# Mutations in a minibinder against the penicillinase repressor

The target was the penicillinase repressor from Bacteroidota, or possibly one domain of it.

Target sequence: MVKLSKSEEQLMEYIWKAGRAFMKDLIDSFPDPKPANTTVATLLKRMTEKGVISYTQYGNSREYYPLIKKADYFSKHVNSMIRNYFDDSVLQFASFFTKETNLSKEQLEELKQIVDHQIESLGKRKKKK

Starting binder sequence: SSQLQEDAERLARSGKGLHEDEKEQAERAEPGSEEHRRSKAGSTFNLLMHIALRRLARRAAAQ

Backbone model:
Amino acid sequence: MVKLSKSEEQLMEYIWKAGRAFMKDLIDSFPDPKPANTTVATLLKRMTEKGVISYTQYGNSREYYPLIKKADYFSKHVNSMIRNYFDDSVLQFASFFTKETNLSKEQLEELKQIVDHQIESLGKRKKKK
Amino acid sequence: SSQLQEDAERLARSGKGLHEDEKEQAERAEPGSEEHRRSKAGSTFNLLMHIALRRLARRAAAQ
Repeated sequence: MVKLSKSEEQLMEYIWKAGRAFMKDLIDSFPDPKPANTTVATLLKRMTEKGVISYTQYGNSREYYPLIKKADYFSKHVNSMIRNYFDDSVLQFASFFTKETNLSKEQLEELKQIVDHQIESLGKRKKKK
Repeated sequence: SSQLQEDAERLARSGKGLHEDEKEQAERAEPGSEEHRRSKAGSTFNLLMHIALRRLARRAAAQ
């Protein structure tokens, strides 16, 4: 399971939003004050080595793009949290989740539908993953 | 514990980002379409997940 630092996750968000981006575009996505070019370059190098992004070379410039979907990254880390902190029990996690968000019966039924739909969607994906 | 706090904070940030993306996709999708309903539902779920994970992180930090 891949873990990204806080800075790497922020940069990854910009890459997911852009779909494809050069380093200048990514630096411009940060709020002022902008990070140094070398800081962003170091993050991009680490993220490439971690296998979460790649790039296409255009002359002296690299256009970066994600290798993993944001939803897949999120779900893998949620599953790891359930495994590590909720005794690998979806029910323990769901109990925590519902208590913390104070969900109504209707919201719980909506959540059930979302989970059922996502389970169905995963069953239709390529099983070689 | 501090490891739980770090994991929860990381996931809270990811959930917020995913919520924002699905909210934007729902806004682009045709109202009444299945894509709109799916994106809206996913946006709602991820916002709730973000809230829960932030609260988990705060509880862990208070230990």

All structures and outcomes here are unverified predictions, computed rather than measured.

## Glycine 42 to leucine

This variant's predicted binding was stronger than the starting design's, making it the running best. In the binder's second helix, Gly42 had no stable partner, whereas leucine grazed target Ile114. Binder Asp7 also gained a salt bridge to target Lys3, and binder Ala52 met target Phe96. With so little direct contact, leucine may have helped by steadying the helix.

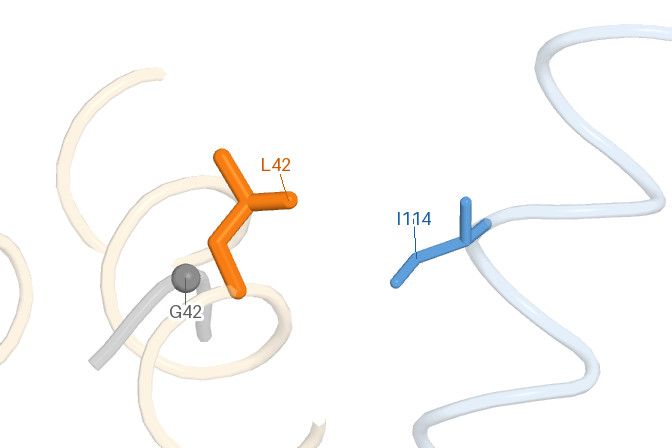
Glycine 42 to leucine beside target Ile114, with the old residue gray, the new one orange and target residues blue. Throughout, dashed lines are the polar contacts of just the one model drawn; some don't hold up in repeat predictions, and the text doesn't count them.

## Leucine 18 to tyrosine

In the modelled complex, this first-helix mutation sharply reduced affinity. Leucine had rested against target Lys70, Ala71 and Phe74, and the variant could not be placed reliably. The larger, more polar ring probably fitted that patch poorly, and leucine stayed.

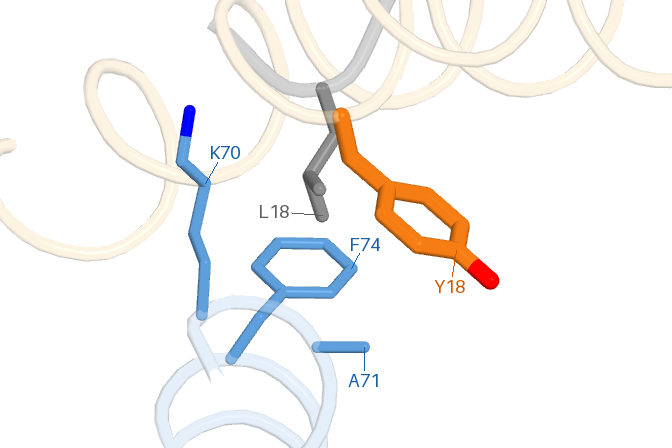
Leucine 18 to tyrosine, with target Lys70, Ala71 and Phe74.

## Arginine 13 to asparagine

Against the running best, computed binding was flat, so arginine remained. On the first helix it had formed a salt bridge with target Glu9 while lying against the positive target Lys6. Asparagine held neither contact, so losing an attraction may have been offset by relieving a repulsion.

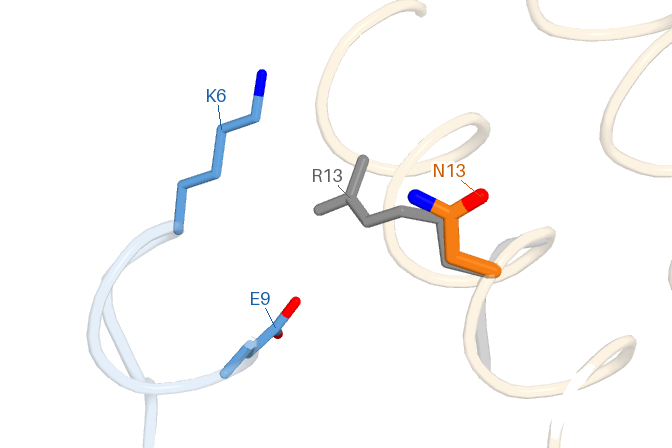
Arginine 13 to asparagine, with target Lys6 and Glu9.

## Leucine 56 to alanine

This variant brought a large loss in predicted affinity and was dropped. Late in the second helix, leucine had nestled among target Met81, Phe86 and Phe96. With alanine, no dependable binding arrangement emerged, plausibly because a methyl group could not fill that hydrophobic space.

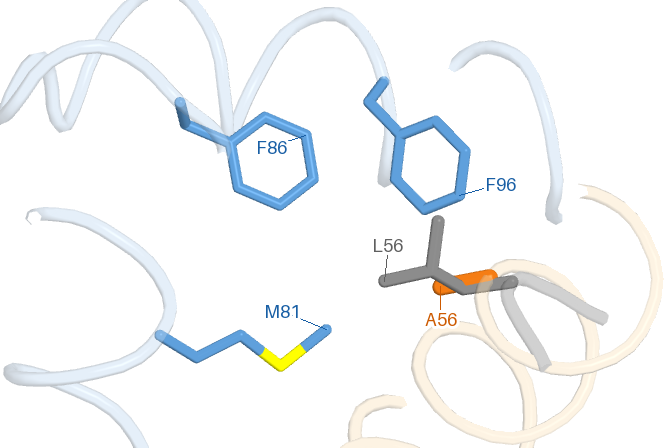
Leucine 56 to alanine, with target Met81, Phe86 and Phe96.

## Alanine 41 to methionine

Predicted binding was on par with that of the running best, which kept alanine. Both side chains leaned on target Ile114 from the second helix, so the extra length found no new partner. Elsewhere, binder Asp7 lost its salt bridge to target Lys3.

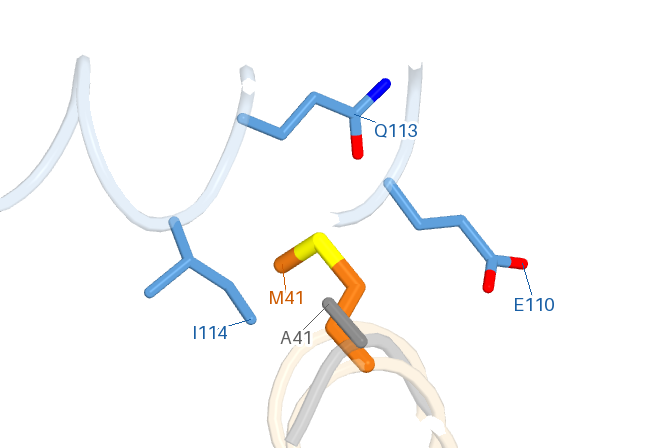
Alanine 41 to methionine, with target Glu110, Gln113 and Ile114.

## Glycine 17 to serine

For the modelled complex, this mutation enhanced affinity, and it was carried forward. Glycine, in the first helix, had only brushed target Lys70, while serine hydrogen-bonded to target Glu13 and Lys70. Its small hydroxyl-bearing side chain seemed well matched to these charged neighbors.

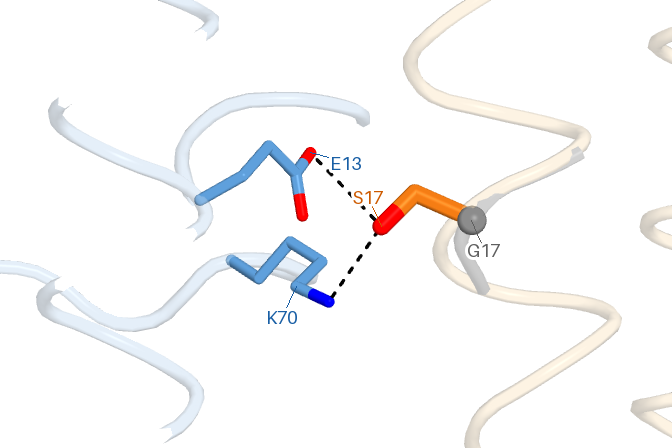
Glycine 17 to serine, with target Glu13 and Lys70.

## Leucine 48 to tyrosine

The computed outcome was level with the running best, and leucine was retained. Either residue packed from the second helix against target Phe97, Thr101, Leu103 and Gln107. Tyrosine added a hydrogen bond to that glutamine, which perhaps only replaced bonds to water.

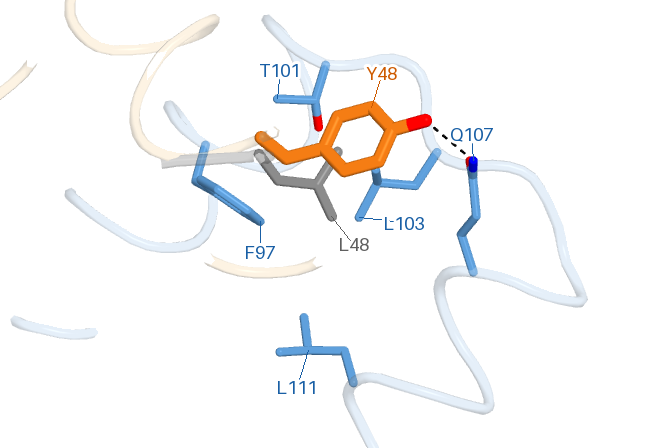
Leucine 48 to tyrosine, with target Phe97, Thr101, Leu103, Gln107 and Leu111.

## Glutamate 34 to leucine and methionine 49 to tyrosine

These second-helix mutations gave a steep loss in predicted affinity, and neither was kept. Leu34 gave up glutamate's hydrogen bond to target His117. Tyr49 retained methionine's partners, target Phe74, Val78, Phe93 and Phe97, but brought a rigid ring and a hydroxyl into that oily cluster. Either mutation, or both, could have been responsible.

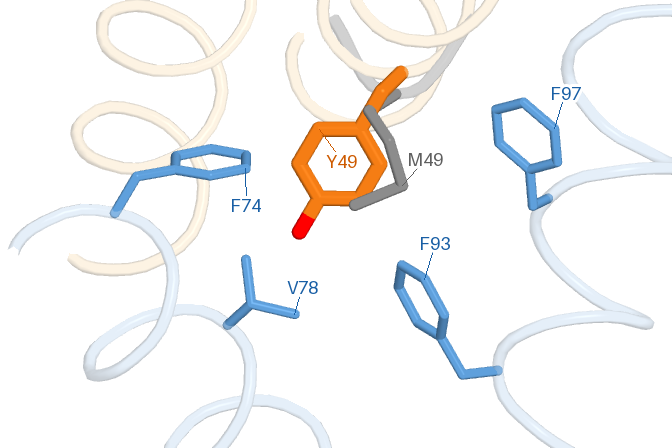
Methionine 49 to tyrosine, with target Phe74, Val78, Phe93 and Phe97.

## Methionine 49 to phenylalanine and alanine 52 to glycine

This variant's binding was predicted to be far weaker than the running best's, so it was set aside. Phe49 reached the same four target residues as methionine. Ala52 had packed against target Phe96, whereas glycine merely skimmed target Phe96, Glu100 and Thr101. An awkward ring or a loosened second helix might explain the decline.

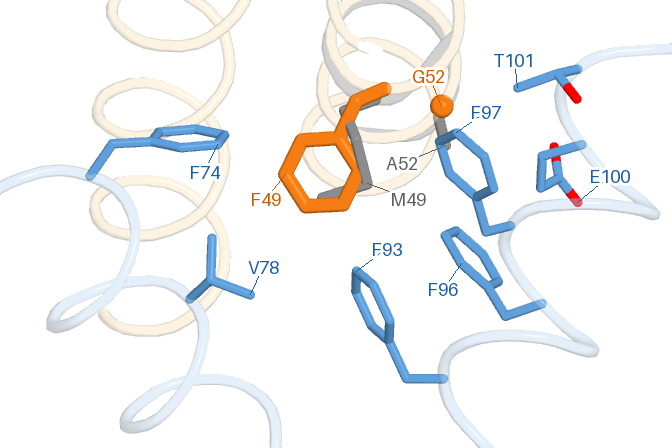
Methionine 49 to phenylalanine and alanine 52 to glycine, with target residues including Phe74, Phe93, Phe96 and Phe97.

## Threonine 44 to arginine

In the modelled complex, this second-helix mutation was neutral for affinity and was not adopted. Threonine had touched target Gln107 and hydrogen-bonded to target Glu110. Arginine replaced both contacts with a salt bridge to that glutamate, apparently an even trade.

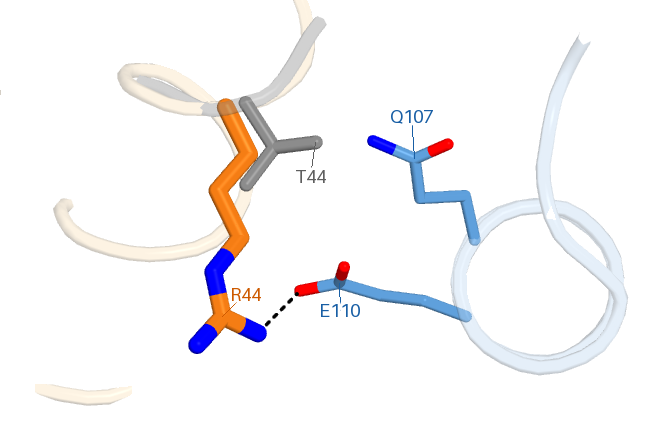
Threonine 44 to arginine, with target Gln107 and Glu110.

## Alanine 41 to valine

Compared with the running best, computed binding was about the same, and alanine again stayed. Valine sat against target Ile114 just as alanine and methionine had, suggesting that a methyl group sufficed here.

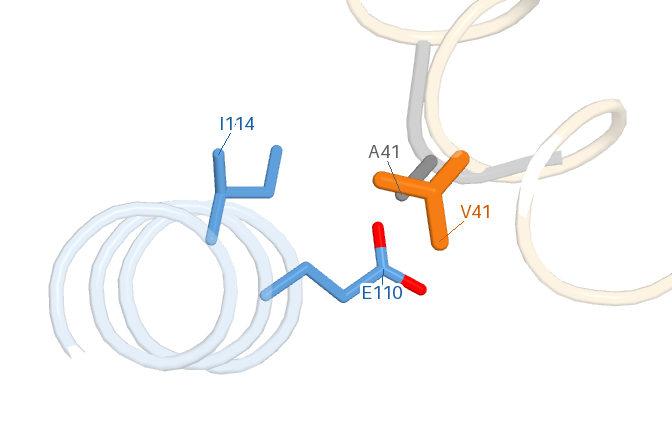
Alanine 41 to valine, with target Glu110 and Ile114.

## Serine 17 to glutamine

This variant suffered a large loss of predicted affinity, so serine remained. Glutamine lay against target Glu13 but lost the hydrogen bonds to both it and target Lys70. Although polar, it was probably too long for the site.

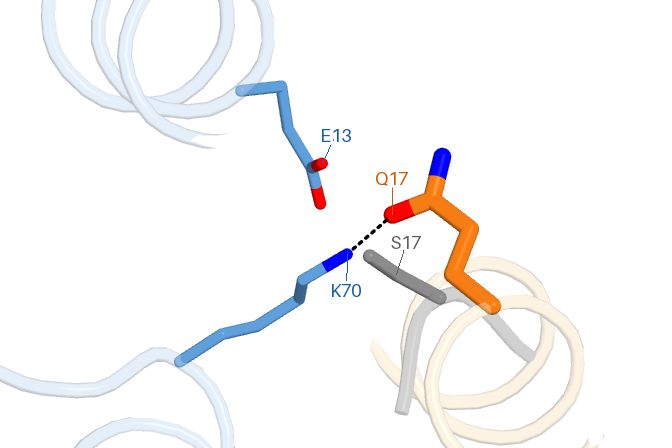
Serine 17 to glutamine, with target Glu13 and Lys70.

## Leucine 53 to methionine

This variant was predicted to bind more strongly than the running best and took its place. From the second helix, leucine had packed only against target Met81, while methionine also reached target Phe93. Among other shifts, binder Leu4 gained contact with target Met81, and binder Ser14 lost contact with target Phe74. The longer, flexible side chain may have filled the hydrophobic surface more completely.

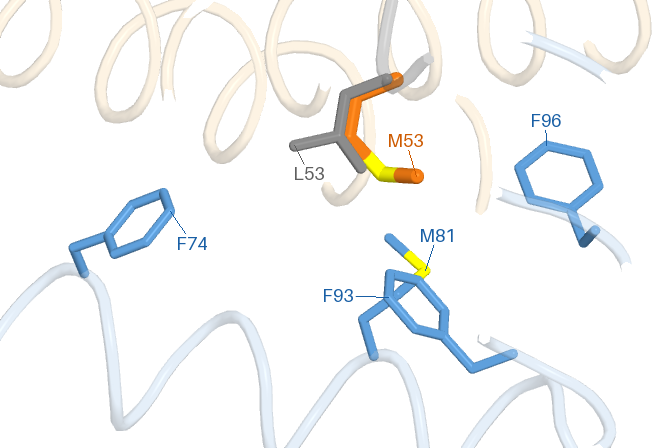
Leucine 53 to methionine, with target Phe74, Met81, Phe93 and Phe96.

## Leucine 42 to valine and arginine 59 to lysine

Together, these second-helix mutations were neutral for modelled affinity, and neither was carried forward. Valine grazed target Ile114 as leucine had, and lysine preserved arginine's salt bridge with target Glu100. Similar chemistry appeared to serve equally well.

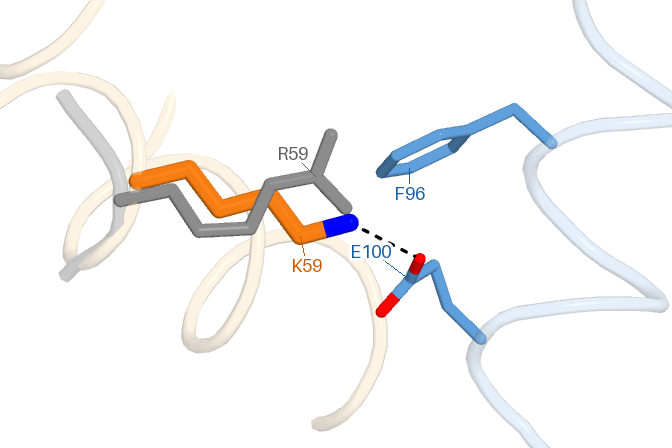
Arginine 59 to lysine, with target Phe96 and Glu100.

## Lysine 40 to arginine and methionine 49 to phenylalanine

Against the running best, the computed outcome was negative for binding, and this second-helix pair was discarded. Arg40 lost lysine's faint contact with target Glu110. Phe49 again kept methionine's partners, but binder Phe45 parted from target Phe74 and binder Leu18 from target Ala71. The ring may have disturbed nearby packing, though its effect was not isolated.

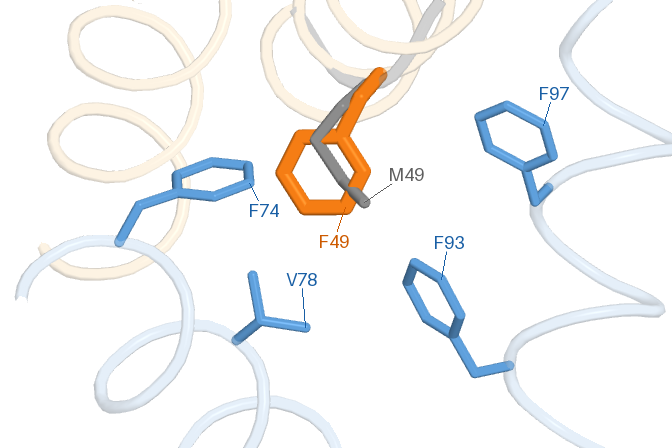
Methionine 49 to phenylalanine, with target Phe74, Val78, Phe93 and Phe97.

## Alanine 8 to leucine

This first-helix mutation led to a heavy loss in predicted affinity and was rejected. Like alanine, leucine scarcely reached target Met81. However, binder Leu4 lost its packing against that methionine, binder Asp7 its packing against target Tyr85, and binder Gln3 its backbone hydrogen bond to that tyrosine. The added bulk may have displaced the start of the helix.

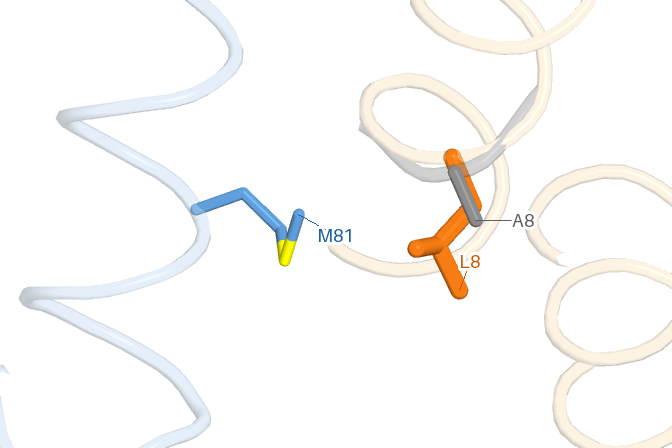
Alanine 8 to leucine, with target Met81.

## Leucine 4 to isoleucine and glutamate 22 to tyrosine

Predicted binding was stronger than that of the running best, and both first-helix mutations were kept. Ile4 stayed against target Tyr85 but lost leucine's contact with target Met81, and binder Gln3 lost its backbone hydrogen bond to target Tyr85. Tyr22 lightly touched target Ala71, where glutamate had no lasting partner. These contacts did not explain the gain, and neither mutation could be credited alone.

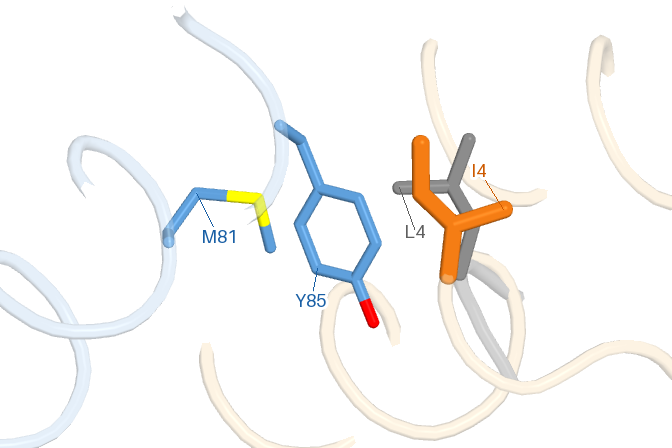
Leucine 4 to isoleucine, with target Met81 and Tyr85.

## The resulting design

That last variant was the best overall, with a confidently modelled interface and far stronger predicted binding than the start. It combined leucine 4 to isoleucine, glycine 17 to serine, glutamate 22 to tyrosine, glycine 42 to leucine and leucine 53 to methionine.

Final binder sequence: SSQIQEDAERLARSGKSLHEDYKEQAERAEPGSEEHRRSKALSTFNLLMHIAMRRLARRAAAQ

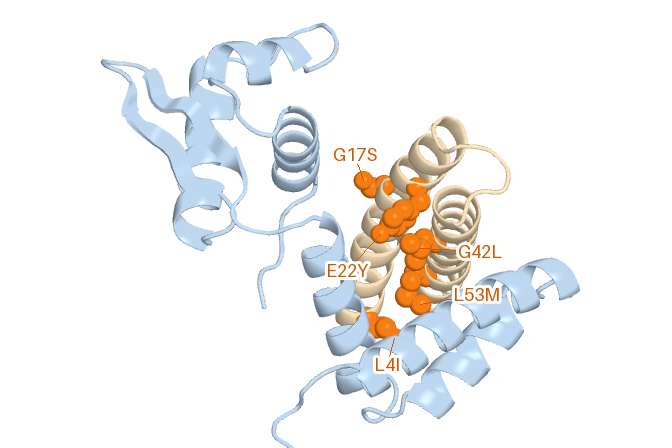
The final complex, with the target pale blue, the binder pale orange and side chains that differ from the start as orange spheres.

## What this target wants from a binder

The predictions favored hydrophobic side chains fitted to the target's Phe74, Val78, Met81, Phe86, Phe93, Phe96 and Phe97. Binder Leu11, Leu18, Phe45, Leu48, Met49, Met53 and Leu56 carried this core. Leucine was preferred at 18 and 56, and flexible methionine at 53 and probably 49. At binder position 42, leucine beat glycine, and Ile4 and Tyr22 were favored as a pair.

Around the core, the predictions favored a small hydrogen-bonding residue at binder position 17. Binder Asp7, Arg13, Asp21 and Arg59 formed salt bridges with target Lys3, Glu9, Lys70 and Glu100, respectively, although Arg13 was replaceable. Larger side chains at binder positions 41, 44 and 48 brought no predicted benefit.

The predictions argued against tyrosine at binder position 18, alanine at 56, glutamine at 17 and leucine at 8. Aromatic rings at 49 also looked best avoided, with the caveat that they were only tested alongside other mutations.